Client: Which surface of the target does this binder cover? The target is a DinB family protein from Mucilaginibacter, and the binder is an 80-residue minibinder.

Target sequence: MSNLHTIQFEPIFSEVFDTFKVFKSLSVVTVTCMPPGTSKNIWQILNHLILWQENELSLAEGKKTEKHFSEIDTWIKTELPNEQSDIDNAVRIFDNQISKIKTIASTLSLSELDFELKFRKILDMSTHLSFHLGEIVLLRRQCGNYPMPEDMQAFLEKD

Starting binder: SNYSDEELAAKAKKLAELAEAADKGKDVNPEFVEAYDKLAEEAKDAKSVNAIGDLVLEKYPGIPLKALVKVVNALWRKVQ

Structure prediction before any mutation:
Amino acid sequence: MSNLHTIQFEPIFSEVFDTFKVFKSLSVVTVTCMPPGTSKNIWQILNHLILWQENELSLAEGKKTEKHFSEIDTWIKTELPNEQSDIDNAVRIFDNQISKIKTIASTLSLSELDFELKFRKILDMSTHLSFHLGEIVLLRRQCGNYPMPEDMQAFLEKD
Amino acid sequence: SNYSDEELAAKAKKLAELAEAADKGKDVNPEFVEAYDKLAEEAKDAKSVNAIGDLVLEKYPGIPLKALVKVVNALWRKVQ
Repeated sequence: MSNLHTIQFEPIFSEVFDTFKVFKSLSVVTVTCMPPGTSKNIWQILNHLILWQENELSLAEGKKTEKHFSEIDTWIKTELPNEQSDIDNAVRIFDNQISKIKTIASTLSLSELDFELKFRKILDMSTHLSFHLGEIVLLRRQCGNYPMPEDMQAFLEKD
Repeated sequence: SNYSDEELAAKAKKLAELAEAADKGKDVNPEFVEAYDKLAEEAKDAKSVNAIGDLVLEKYPGIPLKALVKVVNALWRKVQ
């Protein structure tokens, strides 16, 4: 067996989808807080991520081949969930999407026909998630419900 | 308090309407201004929107969700 065809991409991507616990223990108050100068709340950002990732995963899985995708259409207009279970379900959907991305990465091979497409979609989703995680961290800090930098190590180590 | 859960929910809804009306500079019922000002005083040392949410839910356990969000956001902006 040749190791030239078995590069393990899972370790390469294992930490790039870390959410830094920004979606743990969300409540209606947490996801709807809007400090002055904000245009989107966490409920809207979470749903945007889900819709965006659904499209990217469909392309990576070969279920969609068209380029007709409007990023603007992934922003929901409603500003709050109907109930707490809507939040819990959205987080579960998001987590399942992350698991699907990691599964694609764990089976990624340089020799497969659609390698470049899958690699680009993993990278695009990682970059897009990181951008919006920054927004969520800022929103939560401005609303008093996320640790400041000096407290992050202890926060992340608590399981 | 001697108010029923339904009476508390109605008061909470009117409190949310007051918070929204006050942001727009409209005349408000004096009874609800006093309740809102009392909440703002109790929330003045809150360190998070979650603490304000807990305070409002303790006083108005039947509060409709939309009203809760409006009151909590208004109080957080007021006490910063």

Consultant: It covers a largely hydrophobic patch around target Val28, Val29, Cys33 and Cys143, bordered by polar side chains and exposed backbone. Binder helices 3 and 4 supply most of the contacts. All the structures and binding outcomes here come from computation, not measurement. Each candidate is compared with the parent sequence, meaning the best design so far.

Client: Should I expect the binder replacement V71I to boost binding?

Consultant: Yes, a boost is predicted. Neither Val71 nor Ile71, in binder helix 4, keeps a steady hold on the target, so contacts don't explain it. The extra carbon may improve the binder's own packing. Ile71 joins the parent sequence.

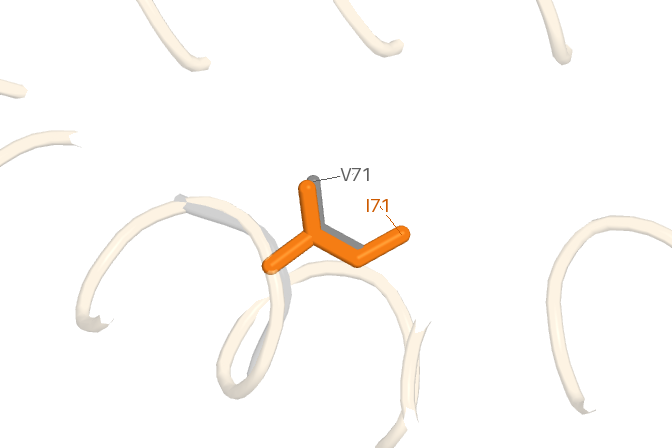
V71I is shown with the old side chain gray and the new one orange; target residues, blue in close-ups, are too distant to appear. Each close-up shows one of several predicted models, with close polar atoms joined by dashes; some don't hold up in repeat predictions, and the text doesn't count them.

Client: Is binding gained or reduced with V49L and V72M?

Consultant: Greatly reduced, the prediction says, so both are dropped. Binder Val49, in helix 3, rests against target Cys33 and Cys143, sharing a backbone hydrogen bond with the latter. Binder Val72, in helix 4, meets target Val29. The candidate has no reliable placement; either longer side chain might crowd the patch.

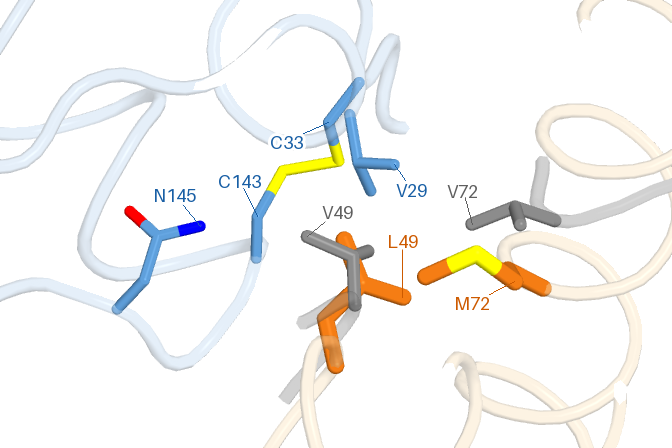
V49L and V72M appear with target Val29, Cys33, Cys143 and Asn145.

Client: Would the L68Y candidate bind better or worse than the parent sequence?

Consultant: Neither; predicted binding is about the same, and Leu68 stays. Both side chains reach target Val29 from helix 4, so the ring seems an adequate hydrophobic substitute. Binder Leu65 adds contacts with target Leu80 and Asn82, without evident benefit.

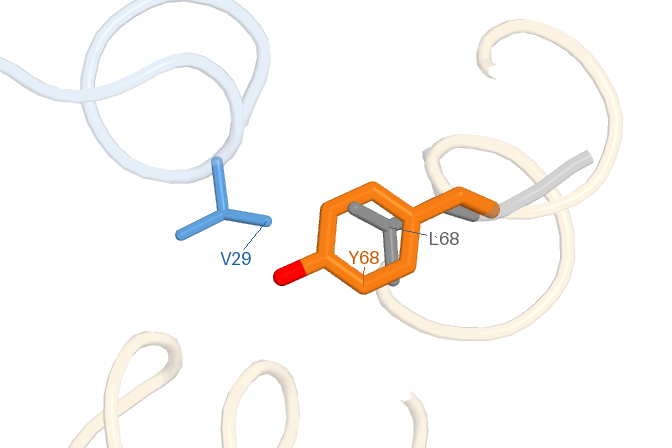
L68Y appears with target Val29.

Client: Hypothetically, would S48G make binding worse or better?

Consultant: Worse, as modelled, so Ser48 stays. This binder loop residue lies against target Gly144, whereas glycine only grazes target Cys143 and Gly144. Binder Val49 gains target Val29, but binder Asn50 loses its hydrogen bond to target Asn145. Glycine may loosen the approach to helix 3.

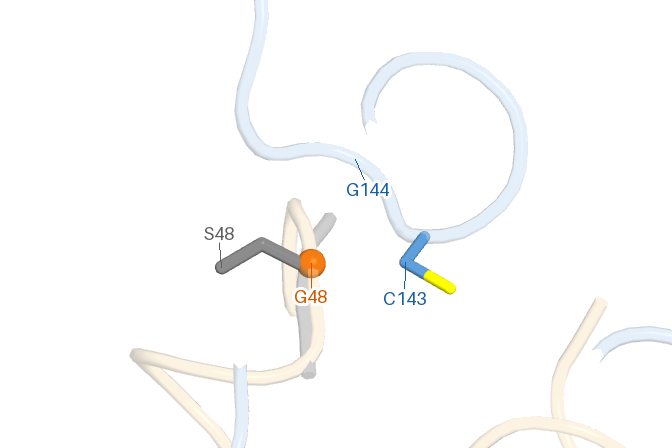
S48G appears with target Cys143 and Gly144.

Client: Would a candidate with G53A and W76H outcompete the parent sequence?

Consultant: Plausibly not; they look evenly matched in the predictions, and neither replacement is kept. Binder Ala53, in helix 3, settles against target Val29, which glycine only brushes. In helix 4, binder His76 preserves tryptophan's contact with target Cys143 and hydrogen bond to target Gln142's backbone, perhaps because both rings offer an NH.

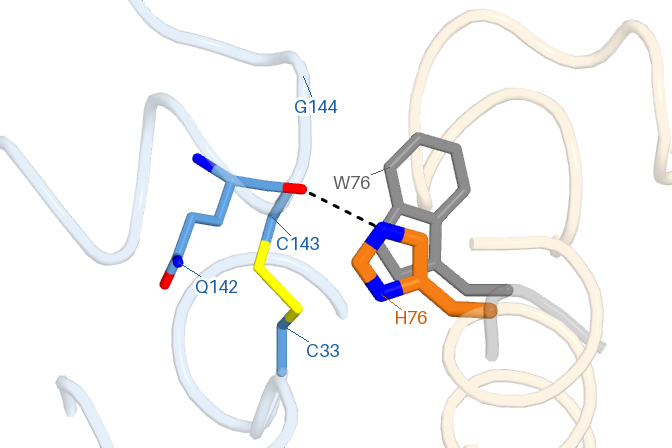
W76H appears with target Cys33, Gln142, Cys143 and Gly144.

Client: Should I expect V49I with L68T to boost binding?

Consultant: No, expect a steep decline; neither is kept. Binder Ile49 retains valine's contacts and adds target Val29, but binder Thr68, shorter and more polar than leucine, loses hold of that same residue. Lost hydrophobic cover or extra bulk at position 49 could be responsible.

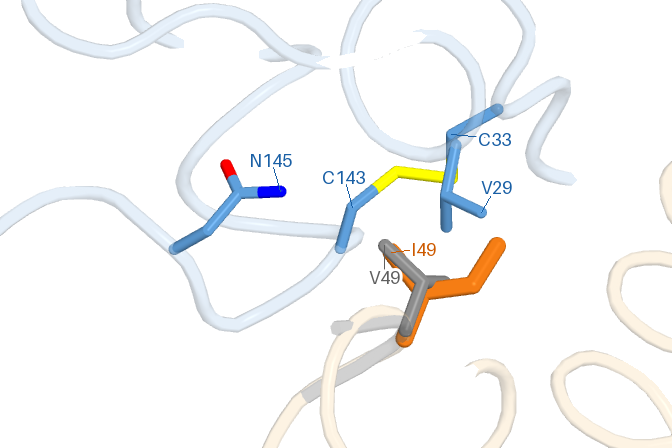
V49I appears with target Val29, Cys33, Cys143 and Asn145.

Client: Is binding gained or reduced with L65I and R77F?

Consultant: Neither; predicted binding is essentially unchanged, and the parent sequence stands. In helix 4, binder Ile65 meets target Val28 as leucine does. Binder Phe77 trades arginine's hydrogen bond to target Met34's backbone for packing along target Cys33 through Pro36. Binder Asn73 also loses its bond to target Thr32, so gains and losses may cancel.

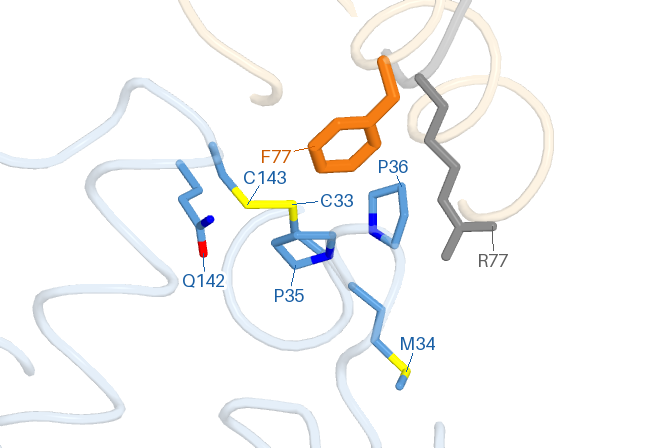
R77F appears with target Cys33, Met34, Pro35, Pro36, Gln142 and Cys143.

Client: Would a candidate with V49A and E58K bind better or worse than the parent sequence?

Consultant: Better, by prediction, and both carry forward. Binder Ala49 gives up packing against target Cys143 but keeps their backbone hydrogen bond and its contact with target Cys33. Binder Arg77 gains target Pro36. A smaller side chain may seat helix 3 more comfortably, though the charge reversal at position 58 in that helix could contribute without steady target contact.

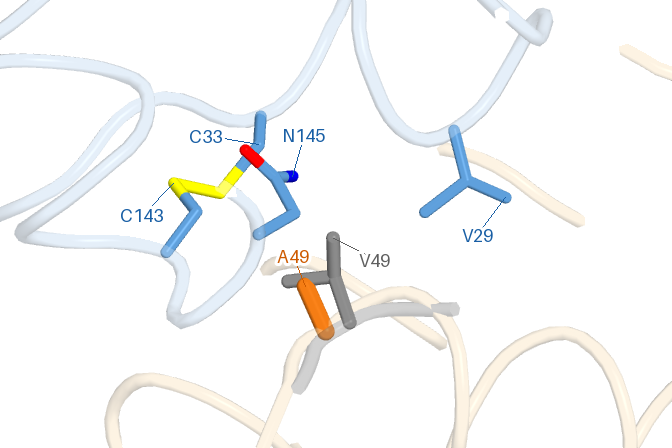
V49A appears with target Val29, Cys33, Cys143 and Asn145.

Client: Hypothetically, would V72W with R77K make binding worse or better?

Consultant: Far worse, as computed, and both are discarded. No dependable complex emerges. Tryptophan may be too large for binder Val72's place against target Val29, while lysine may not reproduce binder Arg77's contacts with target Met34 and Pro36.

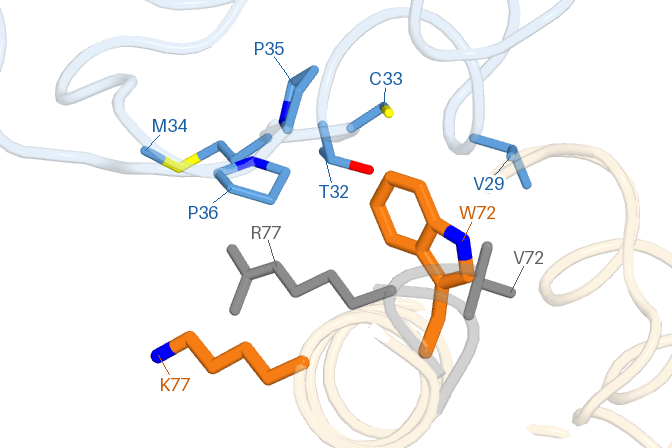
V72W and R77K appear with target Val29, Thr32, Cys33, Met34, Pro35 and Pro36.

Client: Would a candidate with K66L and V72Q outcompete the parent sequence?

Consultant: No, it is predicted to lose heavily, so neither is kept. Its placement is uncertain. Binder Lys66, in helix 4, only skims target Leu80, so I suspect the longer, polar glutamine beside target Val29, though the effects aren't separated.

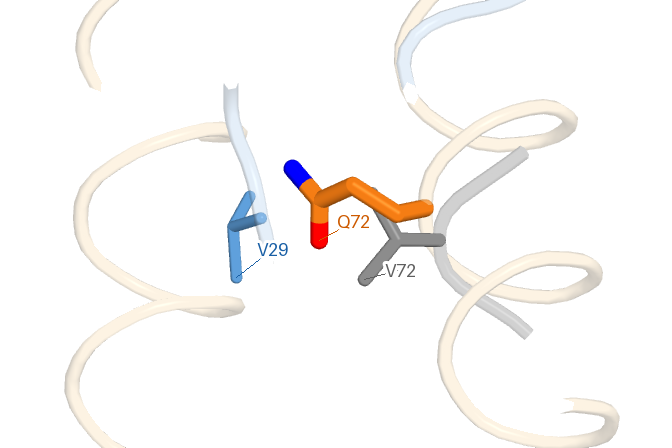
V72Q appears with target Val29.

Client: Should I expect N73S with R77D to boost binding?

Consultant: No, expect a large decline; the parent sequence stands. From helix 4, binder Asn73 hydrogen-bonds to the backbone of target Thr32 and Met34, and binder Arg77 also bonds to the latter. The candidate finds no convincing arrangement. Serine may fall short, and aspartate's side chain cannot donate to a backbone carbonyl.

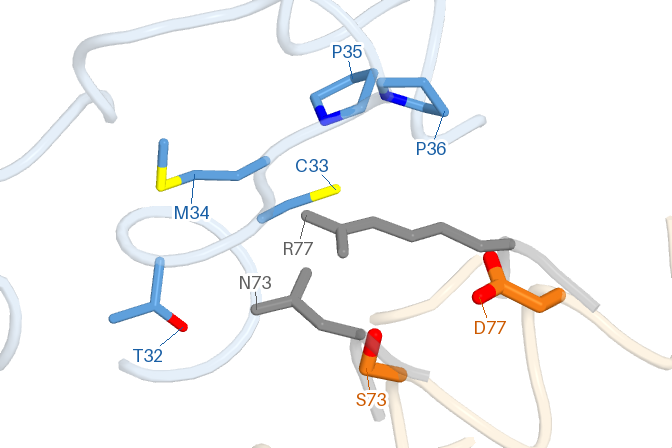
N73S and R77D appear with target Thr32, Cys33, Met34, Pro35 and Pro36.

Client: Is binding gained or reduced with N73K alone?

Consultant: Sharply reduced, in the prediction, so Asn73 stays. This single replacement leaves no trustworthy placement. Asparagine's compact amide probably matches the target backbone in a way that long, charged lysine cannot.

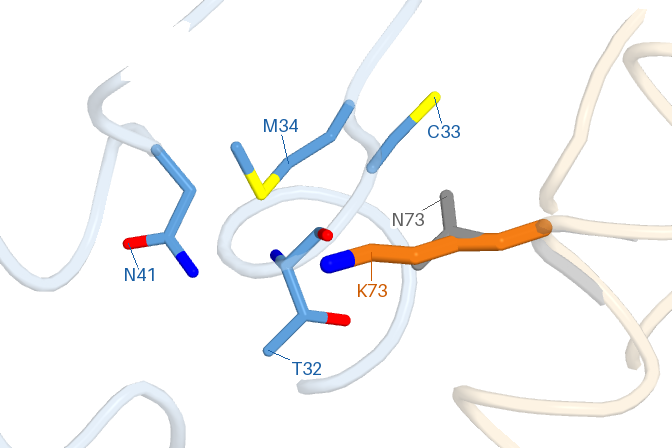
N73K, laid onto the earlier design's pose, appears with target Thr32, Cys33, Met34 and Asn41.

Client: Would a candidate with A12G and N50D bind better or worse than the parent sequence?

Consultant: Better, as modelled, and both carry forward. In the parent sequence, binder Asn50 in helix 3 hydrogen-bonds to target Thr30; Asp50 also reaches target Ser27 and Asn145. A carboxylate suits those hydroxyl and amide donors. That is a plausible explanation, but A12G, in helix 1 without steady target contact, isn't tested separately.

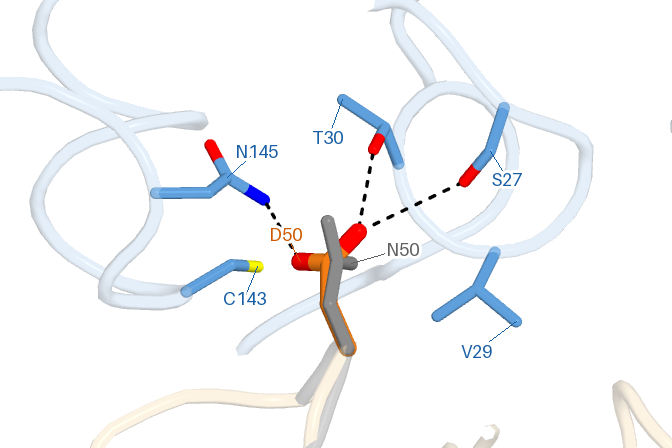
N50D appears with target Ser27, Val29, Thr30, Cys143 and Asn145.

Client: Hypothetically, would L65V make binding worse or better?

Consultant: Neither better nor worse, by prediction, so Leu65 stays. Leucine touches target Val28, while valine touches target Leu80 instead, apparently an even exchange of hydrophobic partners.

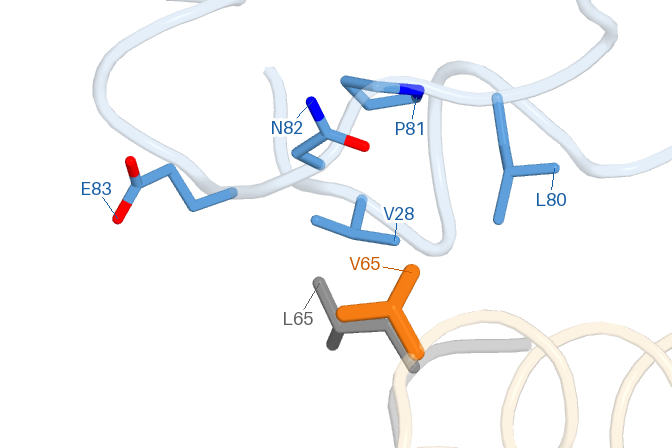
L65V appears with target Val28, Leu80, Pro81, Asn82 and Glu83.

Client: Would a candidate with A35G and L68Y outcompete the parent sequence?

Consultant: No, it is expected to lose, and neither is kept. Binder Tyr68 retains leucine's contact with target Val29, while binder position 35 has no lasting target contact either way. Since L68Y alone is neutral in an earlier parent sequence, glycine may be destabilizing helix 2.

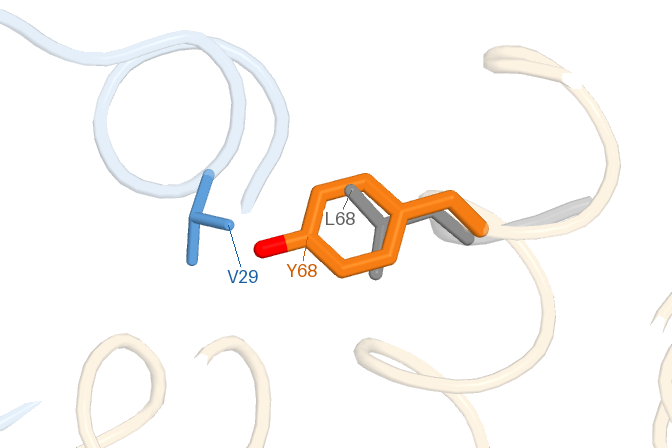
L68Y is shown beside target Val29.

Client: Should I expect A22K with A49V to boost binding?

Consultant: No, expect a decline; both are dropped. Restoring binder Val49 adds packing against target Val29 and Cys143, but binder Arg77 loses target Pro36. This fits a preference for alanine, although A22K, in helix 1 without steady target contact, may share responsibility.

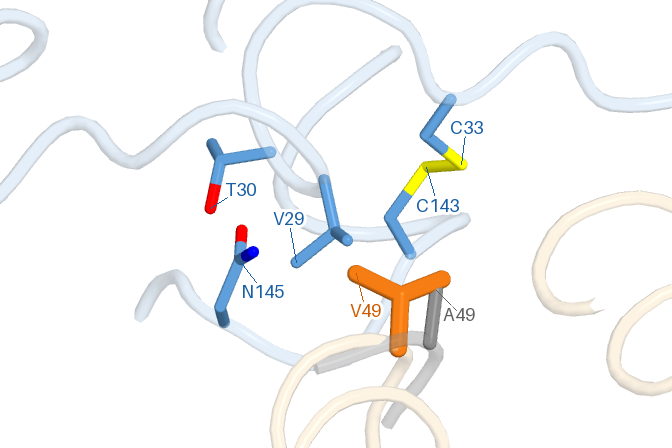
A49V appears with target Val29, Thr30, Cys33, Cys143 and Asn145.

Client: Is binding gained or reduced with A49V and L68Y?

Consultant: Reduced, as computed, so the parent sequence stands. Binder Val49 again adds packing and binder Tyr68 still meets target Val29, but binder Arg77 loses target Met34 and Pro36, and binder Trp76 stops packing against target Gln142. The combined bulk may displace that end of helix 4.

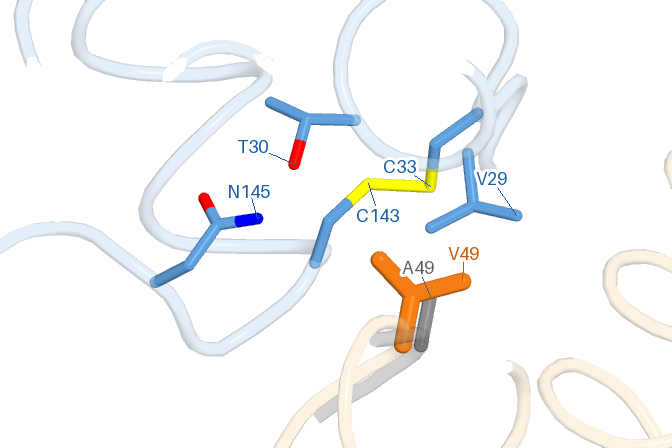
A49V is shown beside target Val29, Thr30, Cys33, Cys143 and Asn145.

Client: Would a candidate with A51E and L68Y bind better or worse than the parent sequence?

Consultant: Worse, by prediction, and neither is kept. Binder position 51, in helix 3, has no steady target contact before or after. Binder Tyr68 keeps target Val29, but binder Ala49 loses target Cys33. Either replacement might shift how helix 3 sits.

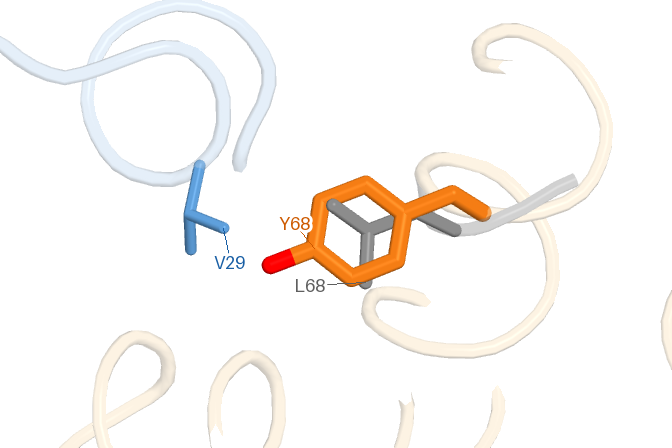
L68Y is drawn with target Val29.

Client: Which design is best overall?

Consultant: The one carrying A12G, V49A, N50D, E58K and V71I. It is predicted to bind far better than the starting binder, with a confidently modelled interface.

Final sequence: SNYSDEELAAKGKKLAELAEAADKGKDVNPEFVEAYDKLAEEAKDAKSADAIGDLVLKKYPGIPLKALVKIVNALWRKVQ

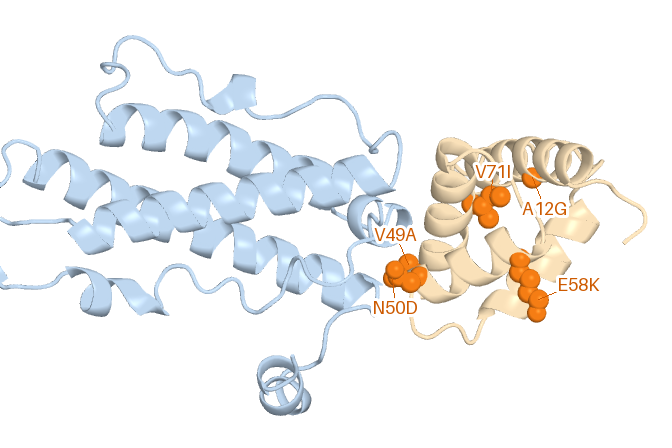
The whole final complex shows the target pale blue, the binder pale orange and the side chains that differ from the start as orange spheres.

Client: What does this target want from a binder?

Consultant: The predictions favor closely fitted hydrophobic packing bordered by hydrogen bonds. Around helix 3, that means binder Ser48 against target Gly144, a small binder Ala49 bonded through its backbone to target Cys143, and binder Asp50 accepting bonds from target Ser27, Thr30 and Asn145.

On helix 4, they favor binder Leu68 and Val72 covering target Val29, with binder Asn73, Trp76 and Arg77 bonding to exposed target backbone. Binder Ile71 helps without steady contact. Position 65 accepts other branched hydrophobic residues, and His76 and Phe77 are tolerated in the pairs tried.

The predictions argue against glycine at 48 and against replacing Asn73. Less certainly, because those replacements come paired, they discourage bulk at 49, longer side chains at 72 and a short polar residue at 68. Extra contacts alone don't ensure better predicted binding.